The target is the anti-sigma factor antagonist from an uncultured Sulfurovum sp.

Target sequence: MTKITQVENSKQIIVDIKRKKLDVSNMKALKDDILKVIGEENHHLIINLKEVEFIDSSGLSVLISVFKHLKTLEGSLELSALNEQPIELLEITQLDKIFTITEASN

Starting nanobody binder, numbered sequentially along the chain: QVQLQESGGGLVQAGGSLRLSCKASGIENPRIVMTWYRQAPGKERELVALIFGPNLTDTVDSVKGRFTISRDNVQNTVYLEMNNLKPEDTAVYYCNADNIMLGFDYWGQGTQVTVSS

A model of the two together, with the target as the first chain:
């Protein structure tokens, strides 16, 4: 389950992941939802991971796929509000040096 | 200098199989995302499959279960095993090497896959 918010006065879309896990059980549905949102117009995506407490290799593959797709559209991917395990996974895989990671703040 | 050479394309009947190869030279960085794309006549180029690191792979739904991406580090080659091919798989298949840490990517020249009914 995802919640989609379009940011006013920009082509940014915020996708809130409404799951505690990003793994093989839901990765296909989540990838499909995200790719539909991107479409032809929305090339700057912020994925809010506030509720996501666990990501496995399947979930990580989704993030890489979305990143690669956005790159072909000359867009961007930001990840926000990461919990402890997702941060540790990105650090171990060194994907923290590649993904833009921000806090959900003003 | 990175160079990518695709091979293995050709004409095959529906239900058949092909294995595409992308031989990469000049790639020693484990941070390279290797990706197969395809472009059918009159359509935009689309991602088919990717591999990152030792075993991190993904494929698009339309080919899931039929196509498998793999890597042979000794041969510096990435493969796309294509099984149960369908006419809609007809396209030019491109290999892409993306050094996402440095922001550079490289493309092969493409290899034609034609699936007849």
């Amino acid at each position: 389950m995802t919640k989609i918010t379009q940011v006013e006065n920009s082509k940014q879309i915020i996708v809130d992941i409404k799951r505690k896990k990003l793994d093989v059980s839901n990765m296909k549905a989540l990838k499909d939802d995200i790719l539909k949102v991107i479409g032809e117009e929305n090339h700057h995506l912020i994925i809010n991971l506030k509720e996501v407490e666990f990501i496995d290799s399947s979930g990580l593959s989704v993030l890489i796929s979305v990143f690669k797709h956005l790159k072909t559209l000359e867009g961007s991917l930001e990840l926000s509000a990461l919990n402890e395990q997702p941060i540790e996974l990105l650090e171990i895989t060194q994907l923290d040096k590649i993904f833009t990671i921000t806090e959900a703040s003003n | 200098q990175v160079q990518l050479q695709e091979s293995g394309g050709g004409l095959v009947q529906a239900g058949g199989s092909l294995r595409l190869s992308c031989k990469a030279s000049g790639i020693e960085n484990p941070r390279i995302v290797m990706t197969w794309y395809r472009q059918a006549p009159g359509k935009e180029r689309e991602l088919v499959a990717l591999i990152f690191g030792p075993n991190l792979t993904d494929t698009v739904d339309s080919v899931k279960g039929r196509f498998t991406i793999s890597r042979d580090n000794v041969q510096n080659t990435v493969y796309l095993e294509m099984n149960n091919l369908k006419p809609e798989d007809t396209a030019v298949y491109y290999c892409n090497a993306d050094n996402i840490m440095l922001g550079f990517d490289y493309w092969g020249q493409g290899t034609q896959v034609t699936v007849s009914s």

Every structure and every effect on binding reported here comes from computation, not from experiment.

## Trial 1

The replacement p.Ile100Trp puts a large aromatic side chain into CDR3 of the starting binder, the first parent. This parent has no reliable placement on the target, so Ile100 has no assignable contacts. Where p.Ile100Trp is made, predicted affinity slips. The variant also lacks a dependable pose, leaving no contacts to explain the decline, and Ile100 stays.

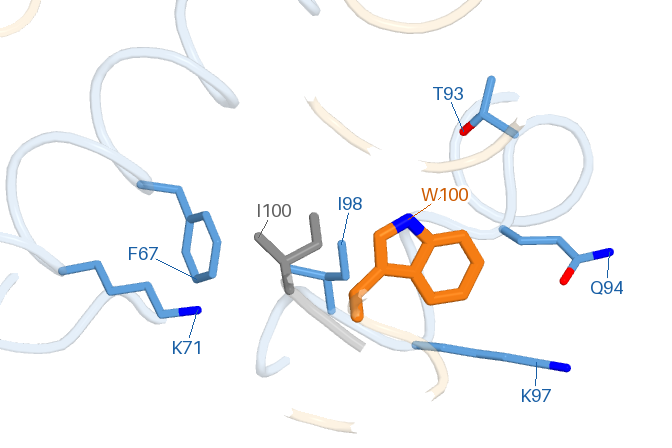
The p.Ile100Trp site, with the old side chain in gray, the new one in orange and target residues, including Gln94, Lys97 and Ile98, in blue. Throughout, dashed lines are the polar contacts of just the one model drawn; the discussion ignores those that don't recur across predictions.

## Trial 2

In CDR3, p.Met101Phe + p.Gly103Tyr exchanges a flexible side chain and a glycine for aromatic rings. Neither old residue has established contacts. Next to the parent, the variant is predicted to bind the target worse. Its placement remains uncertain, the cost cannot be assigned to either replacement, and both are dropped.

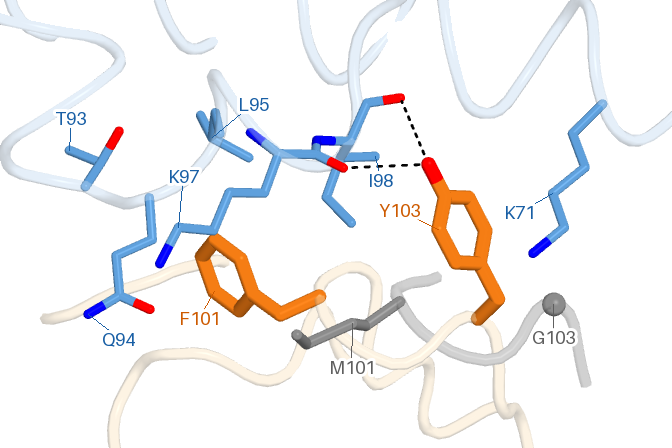
The p.Met101Phe + p.Gly103Tyr sites with target Lys71, Gln94, Lys97 and Ile98.

## Trial 3

The pair p.Val33Leu + p.Phe52Tyr lengthens an aliphatic side chain in CDR1 and adds a hydroxyl to a ring in CDR2. The old residues' partners are unknown. Together, these replacements are predicted to favor binding, and the variant becomes the parent.

A well-defined pose now emerges. Binder Leu33 rests against target Ile64 and Lys68, while Tyr52 lies on target Ile64 and Leu95 and hydrogen-bonds to the backbone of Thr93. Nonpolar packing combined with a directional bond plausibly fixes the orientation, although the two replacements' contributions are not separated.

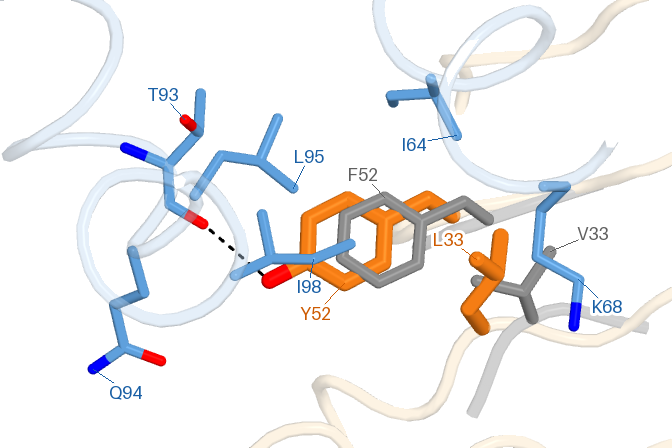
The p.Val33Leu + p.Phe52Tyr sites with target Ile64, Lys68, Thr93 and Leu95.

## Trial 4

The replacement p.Tyr52Arg puts a flexible cation in place of the CDR2 ring that covers target Ile64 and Leu95 and bonds to the Thr93 backbone. Once it is made, binding is expected to decrease sharply relative to the parent. The model no longer places the binder reliably. Arginine can donate hydrogen bonds, but its charge probably suits this nonpolar patch poorly. Tyr52 is kept.

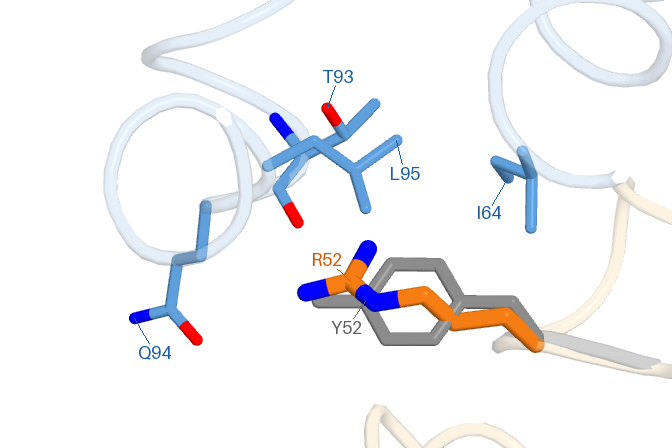
The p.Tyr52Arg variant laid onto the parent's pose, with target Ile64, Thr93 and Leu95.

## Trial 5

With p.Tyr52Leu, a branched aliphatic side chain takes the position facing target Ile64, Leu95 and the Thr93 backbone. The prediction flags this variant as probably far looser than the parent, and it is discarded. No dependable pose remains. Leucine is nonpolar but has neither a flat ring nor a hydroxyl, which suggests that hydrophobicity alone is insufficient here.

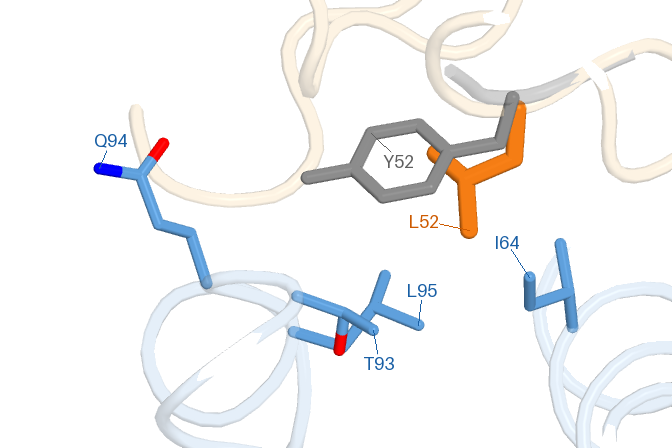
The p.Tyr52Leu variant laid onto the parent's pose, with target Ile64, Thr93 and Leu95.

## Trial 6

This trial combines p.Leu50Ile + p.Tyr52His + p.Asp105Tyr. In CDR2, Leu50 lies against target Ile64, Ser65 and Lys68, and Tyr52 holds its contacts with target Ile64, Thr93 and Leu95. Asp105, in CDR3, only grazes target Lys68. Where these replacements are made, predicted affinity falls steeply, and the parent is retained.

The binding orientation becomes uncertain. Histidine's shorter, more polar ring may fail to reproduce the tyrosine's contacts, but altered branching at position 50 or the lost charge at 105 could also contribute.

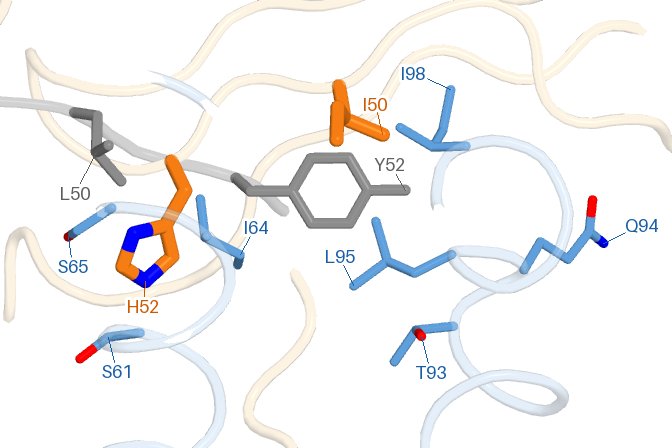
The p.Leu50Ile + p.Tyr52His sites with target Ile64, Ser65, Thr93 and Leu95.

## Trial 7

The replacement p.Gly53Leu adds a side chain in CDR2, where the glycine makes no persistent contact with the target. Next to the parent, the variant is predicted to bind better, and it is carried forward. Leu53 settles against target Thr93, the residue whose backbone bonds to binder Tyr52. It probably extends the buried surface beside that bond.

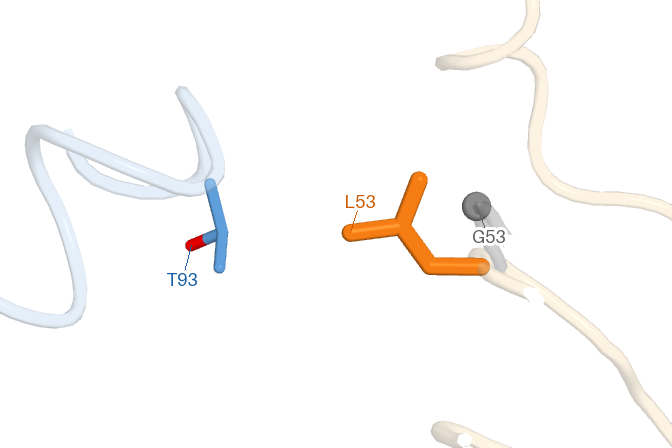
The p.Gly53Leu site with target Thr93.

## Trial 8

In CDR3, p.Asp98Phe substitutes an aromatic ring for a carboxylate that forms salt bridges with target Lys68 and Lys71. On this parent, the replacement is predicted to disfavor binding strongly, and it is not adopted. The variant has no trustworthy pose. A likely cause is that, in this sequence context, the ring does not make up for depriving the lysines of an acidic partner.

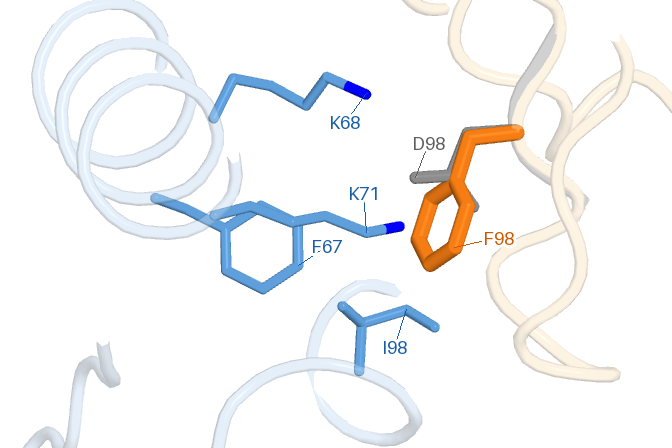
The p.Asp98Phe variant laid onto the parent's pose, with target Phe67, Lys68, Lys71 and Ile98.

## Trial 9

The combination p.Leu33Ile + p.Thr59Ile + p.Asp98Phe touches all three CDRs. In the parent, Leu33 contacts target Ile64 and Lys68, Thr59 makes a backbone hydrogen bond with target Lys31, and Asp98 pairs with target Lys68 and Lys71. Once these replacements are combined, binding is expected to increase, and the variant becomes the parent.

Phe98 now nestles against target Phe67, Lys71 and Ile98. Ile33 keeps the contact with target Ile64, while Ile59 only brushes target Lys31. Elsewhere, binder Arg31 gains a hydrogen bond to target Gln94, and binder Asp105 forms a salt bridge with target Lys68.

Asp105 may thus take over part of the role of Asp98, freeing position 98 for nonpolar packing. Since p.Asp98Phe alone is predicted to be harmful, it appears to depend on one or both accompanying isoleucines, though which is unresolved.

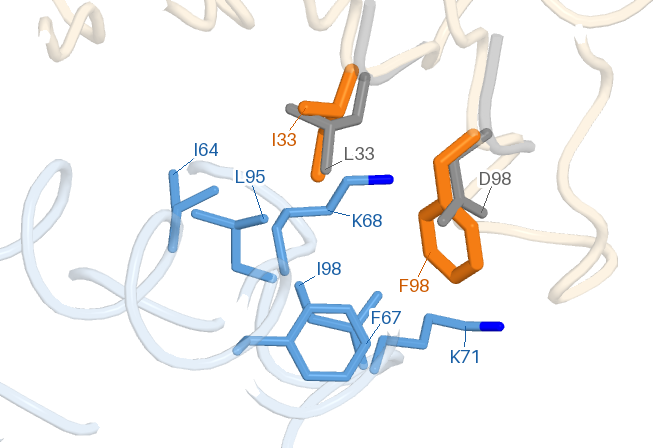
The p.Leu33Ile + p.Asp98Phe sites with target Ile64, Phe67, Lys68, Lys71 and Ile98.

## Trial 10

The replacement p.Thr35Ala trims a CDR1 residue that makes only glancing contact with target Lys68. The model flags the variant as probably looser than the parent, so Thr35 stays. Ala35 has no lasting target contact. So marginal a lost contact explains little, and the threonine may also support neighboring binder side chains.

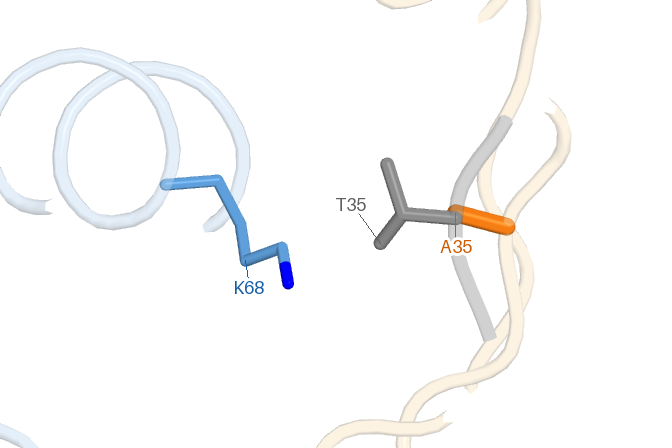
The p.Thr35Ala site with target Lys68.

## Trial 11

In CDR3, p.Asn99Pro restricts the backbone at a position with no stable target contact. Where this replacement is made, predicted affinity climbs, and the variant is the new parent. Pro99 does not engage the target either, but binder Ile33 gains packing against target Lys68. The effect is probably indirect, with proline perhaps steadying the loop between the contacting residues Phe98 and Ile100.

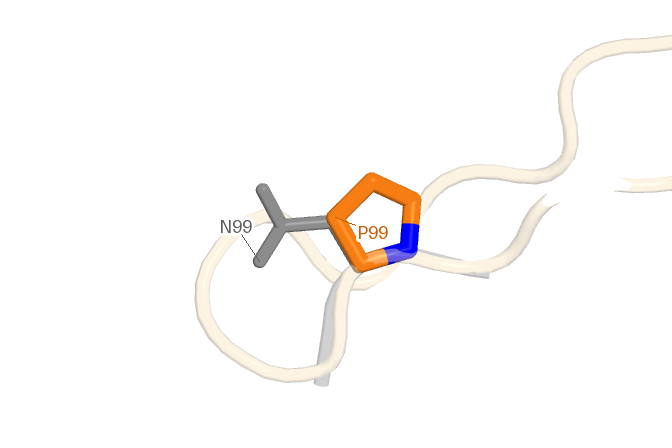
The p.Asn99Pro site, with no target residue close enough to be drawn.

## Trial 12

The replacement p.Tyr52Pro introduces proline in CDR2, where Tyr52 lies against target Ile64, Thr93 and Leu95 and bonds to the Thr93 backbone. Next to the parent, the variant is predicted to bind far worse, and it is set aside.

The binder shifts on the target. Pro52 meets target Ser61 and Ile64, and binder Ile100 picks up target Leu95. However, binder Leu50 leaves target Ile64, Leu56 leaves target Leu60, and Thr57 loses its backbone hydrogen bond with target Ser61. Losing the tyrosine's reach while constraining the backbone appears to disturb much of CDR2.

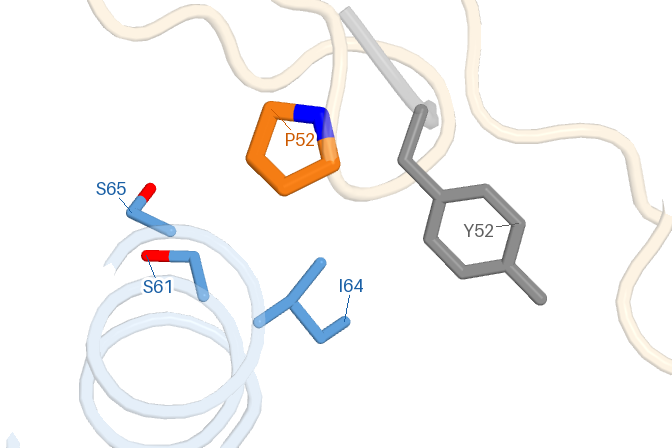
The p.Tyr52Pro site, with the old binder laid onto the new pose beside target Ser61, Ile64 and Ser65.

## Trial 13

This trial makes p.Glu28Thr + p.Leu56Ile + p.Met101Leu. Glu28 in CDR1 has no regular target partner, Leu56 in CDR2 rests on target Ser57 and Leu60, and Met101 in CDR3 lies along target Lys97. The set has a roughly neutral predicted influence on binding, and the parent is unchanged.

Thr28 stays out of contact, Leu101 preserves the packing on target Lys97, and Ile56 moves to target Ser61. Binder Asn55 also gains a backbone hydrogen bond with target Ser57. These positions seem to tolerate modest changes, although opposing effects could be cancelling.

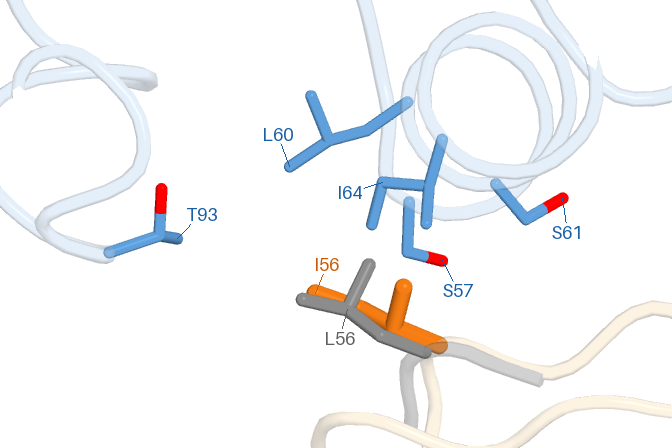
The p.Leu56Ile site with target Ser57, Leu60 and Ser61.

## Trial 14

With p.Tyr52Asn, a small amide replaces the CDR2 ring that contacts target Ile64, Thr93 and Leu95. Once this variant is considered, binding is expected to decrease greatly, so Tyr52 is retained. No reliable pose is found. Asparagine can form hydrogen bonds, but it is probably too short and polar to cover the patch while reaching the target's Thr93 backbone.

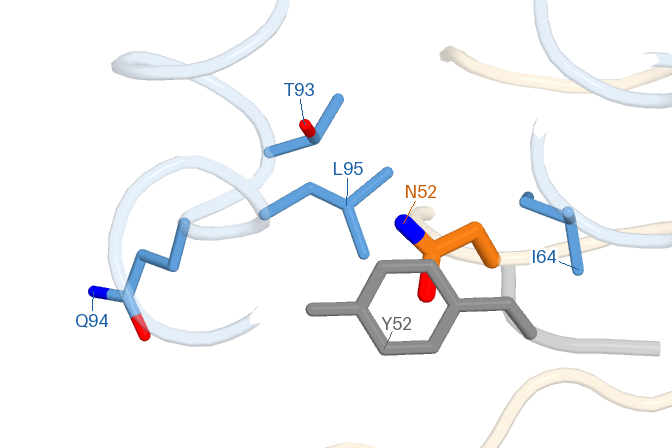
The p.Tyr52Asn site with target Ile64, Thr93 and Leu95.

## Trial 15

The pair p.Leu56Gln + p.Asp105Gln places neutral amides in CDR2 and CDR3. Leu56 contacts target Ser57 and Leu60, and Asp105 in this parent forms salt bridges with target Lys68 and Lys71. The prediction marks the variant as probably much looser than the parent, and neither replacement is kept.

The binder's placement is no longer well defined. Glutamine cannot balance the lysines' charge from position 105 and is a more polar partner for target Leu60 at position 56. Either loss could be responsible.

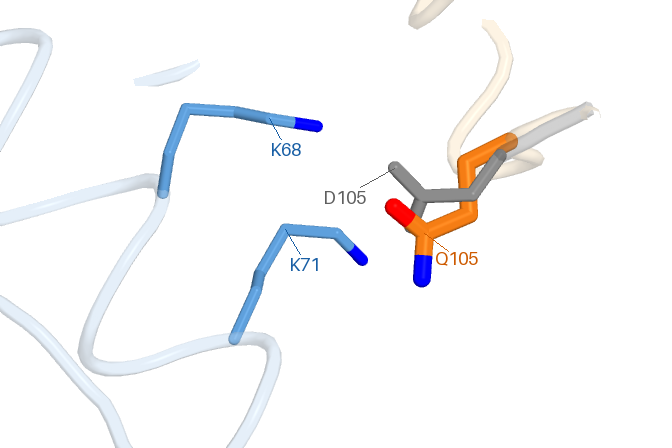
The p.Asp105Gln site in the variant laid onto the parent's pose, with target Lys68 and Lys71.

## Trial 16

The combination p.Arg31Leu + p.Ile100Gln + p.Gly103Met alters CDR1 and CDR3. Arg31 lies against target Gln94, Ile100 against target Gln94 and Ile98, and Gly103 just reaches target Lys71. Where these replacements are made, predicted affinity drops heavily, and the parent stands.

The variant cannot be placed with confidence. Glutamine may cover target Ile98 poorly, leucine lacks arginine's reach, and methionine may crowd the loop, but no single cause is isolated.

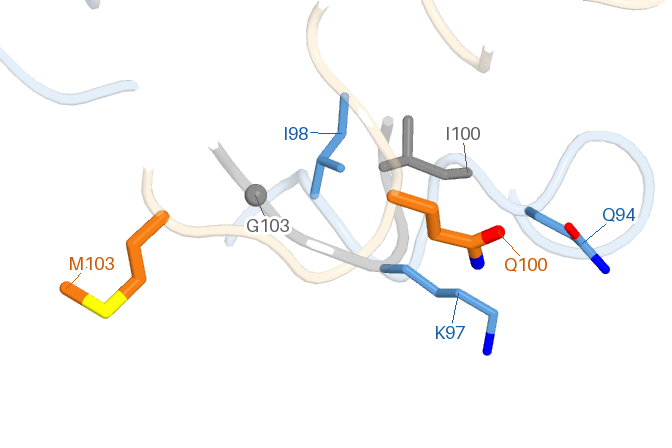
The p.Ile100Gln + p.Gly103Met sites in the variant laid onto the parent's pose, with target Gln94, Lys97 and Ile98.

## Resulting design

The best design is the one from trial 11, which differs from the start by p.Val33Ile + p.Phe52Tyr + p.Gly53Leu + p.Thr59Ile + p.Asp98Phe + p.Asn99Pro. It is predicted to bind far better than the start, with a confidently modelled interface.

Final binder sequence: QVQLQESGGGLVQAGGSLRLSCKASGIENPRIIMTWYRQAPGKERELVALIYLPNLTDIVDSVKGRFTISRDNVQNTVYLEMNNLKPEDTAVYYCNAFPIMLGFDYWGQGTQVTVSS

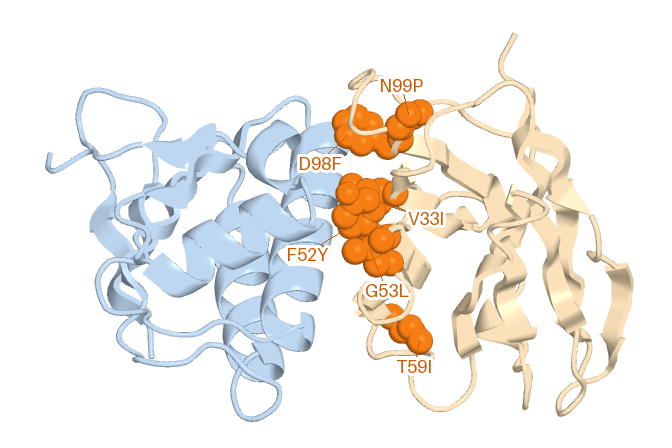
The whole final complex, with the target in pale blue, the binder in pale orange and side chains that differ from the start as orange spheres.

## What the predictions favor

The predictions favor nonpolar coverage of the target's helical surface around Ile64 and Leu95. Binder Tyr52 has the clearest support, probably because it combines a ring for this patch with a hydrogen bond to the target's Thr93 backbone. Aliphatic residues surround it: Ile33 and Leu50 on target Ile64, Leu53 on target Thr93 and Leu56 on target Leu60.

In CDR3, the favored arrangement has Phe98 against target Phe67 and Lys71, Ile100 against target Gln94 and Ile98, and a nonpolar chain at 101 along target Lys97, with proline at 99. Target Lys68 and Lys71 appear to need an acidic partner, supplied first by binder Asp98 and later by Asp105.

Other modelled contacts are not tested individually. Binder Arg31 meets target Gln94, Tyr37 rests on target Thr72, and hydrogen bonds join Thr57 to target Ser61 and Asn96 to target Lys68. Binder Asp58 and Asp61 pair with target Lys31 and Lys28, respectively, although Asp61 also sits near the like-charged target Asp32.

The predictions argue against charged, aliphatic or small polar substitutes for binder Tyr52, against proline there, and against trimming Thr35 to alanine. They also disfavor removing the acid that faces the target's lysines unless another takes its place, so phenylalanine at 98 is supported only alongside the replacements that accompany it.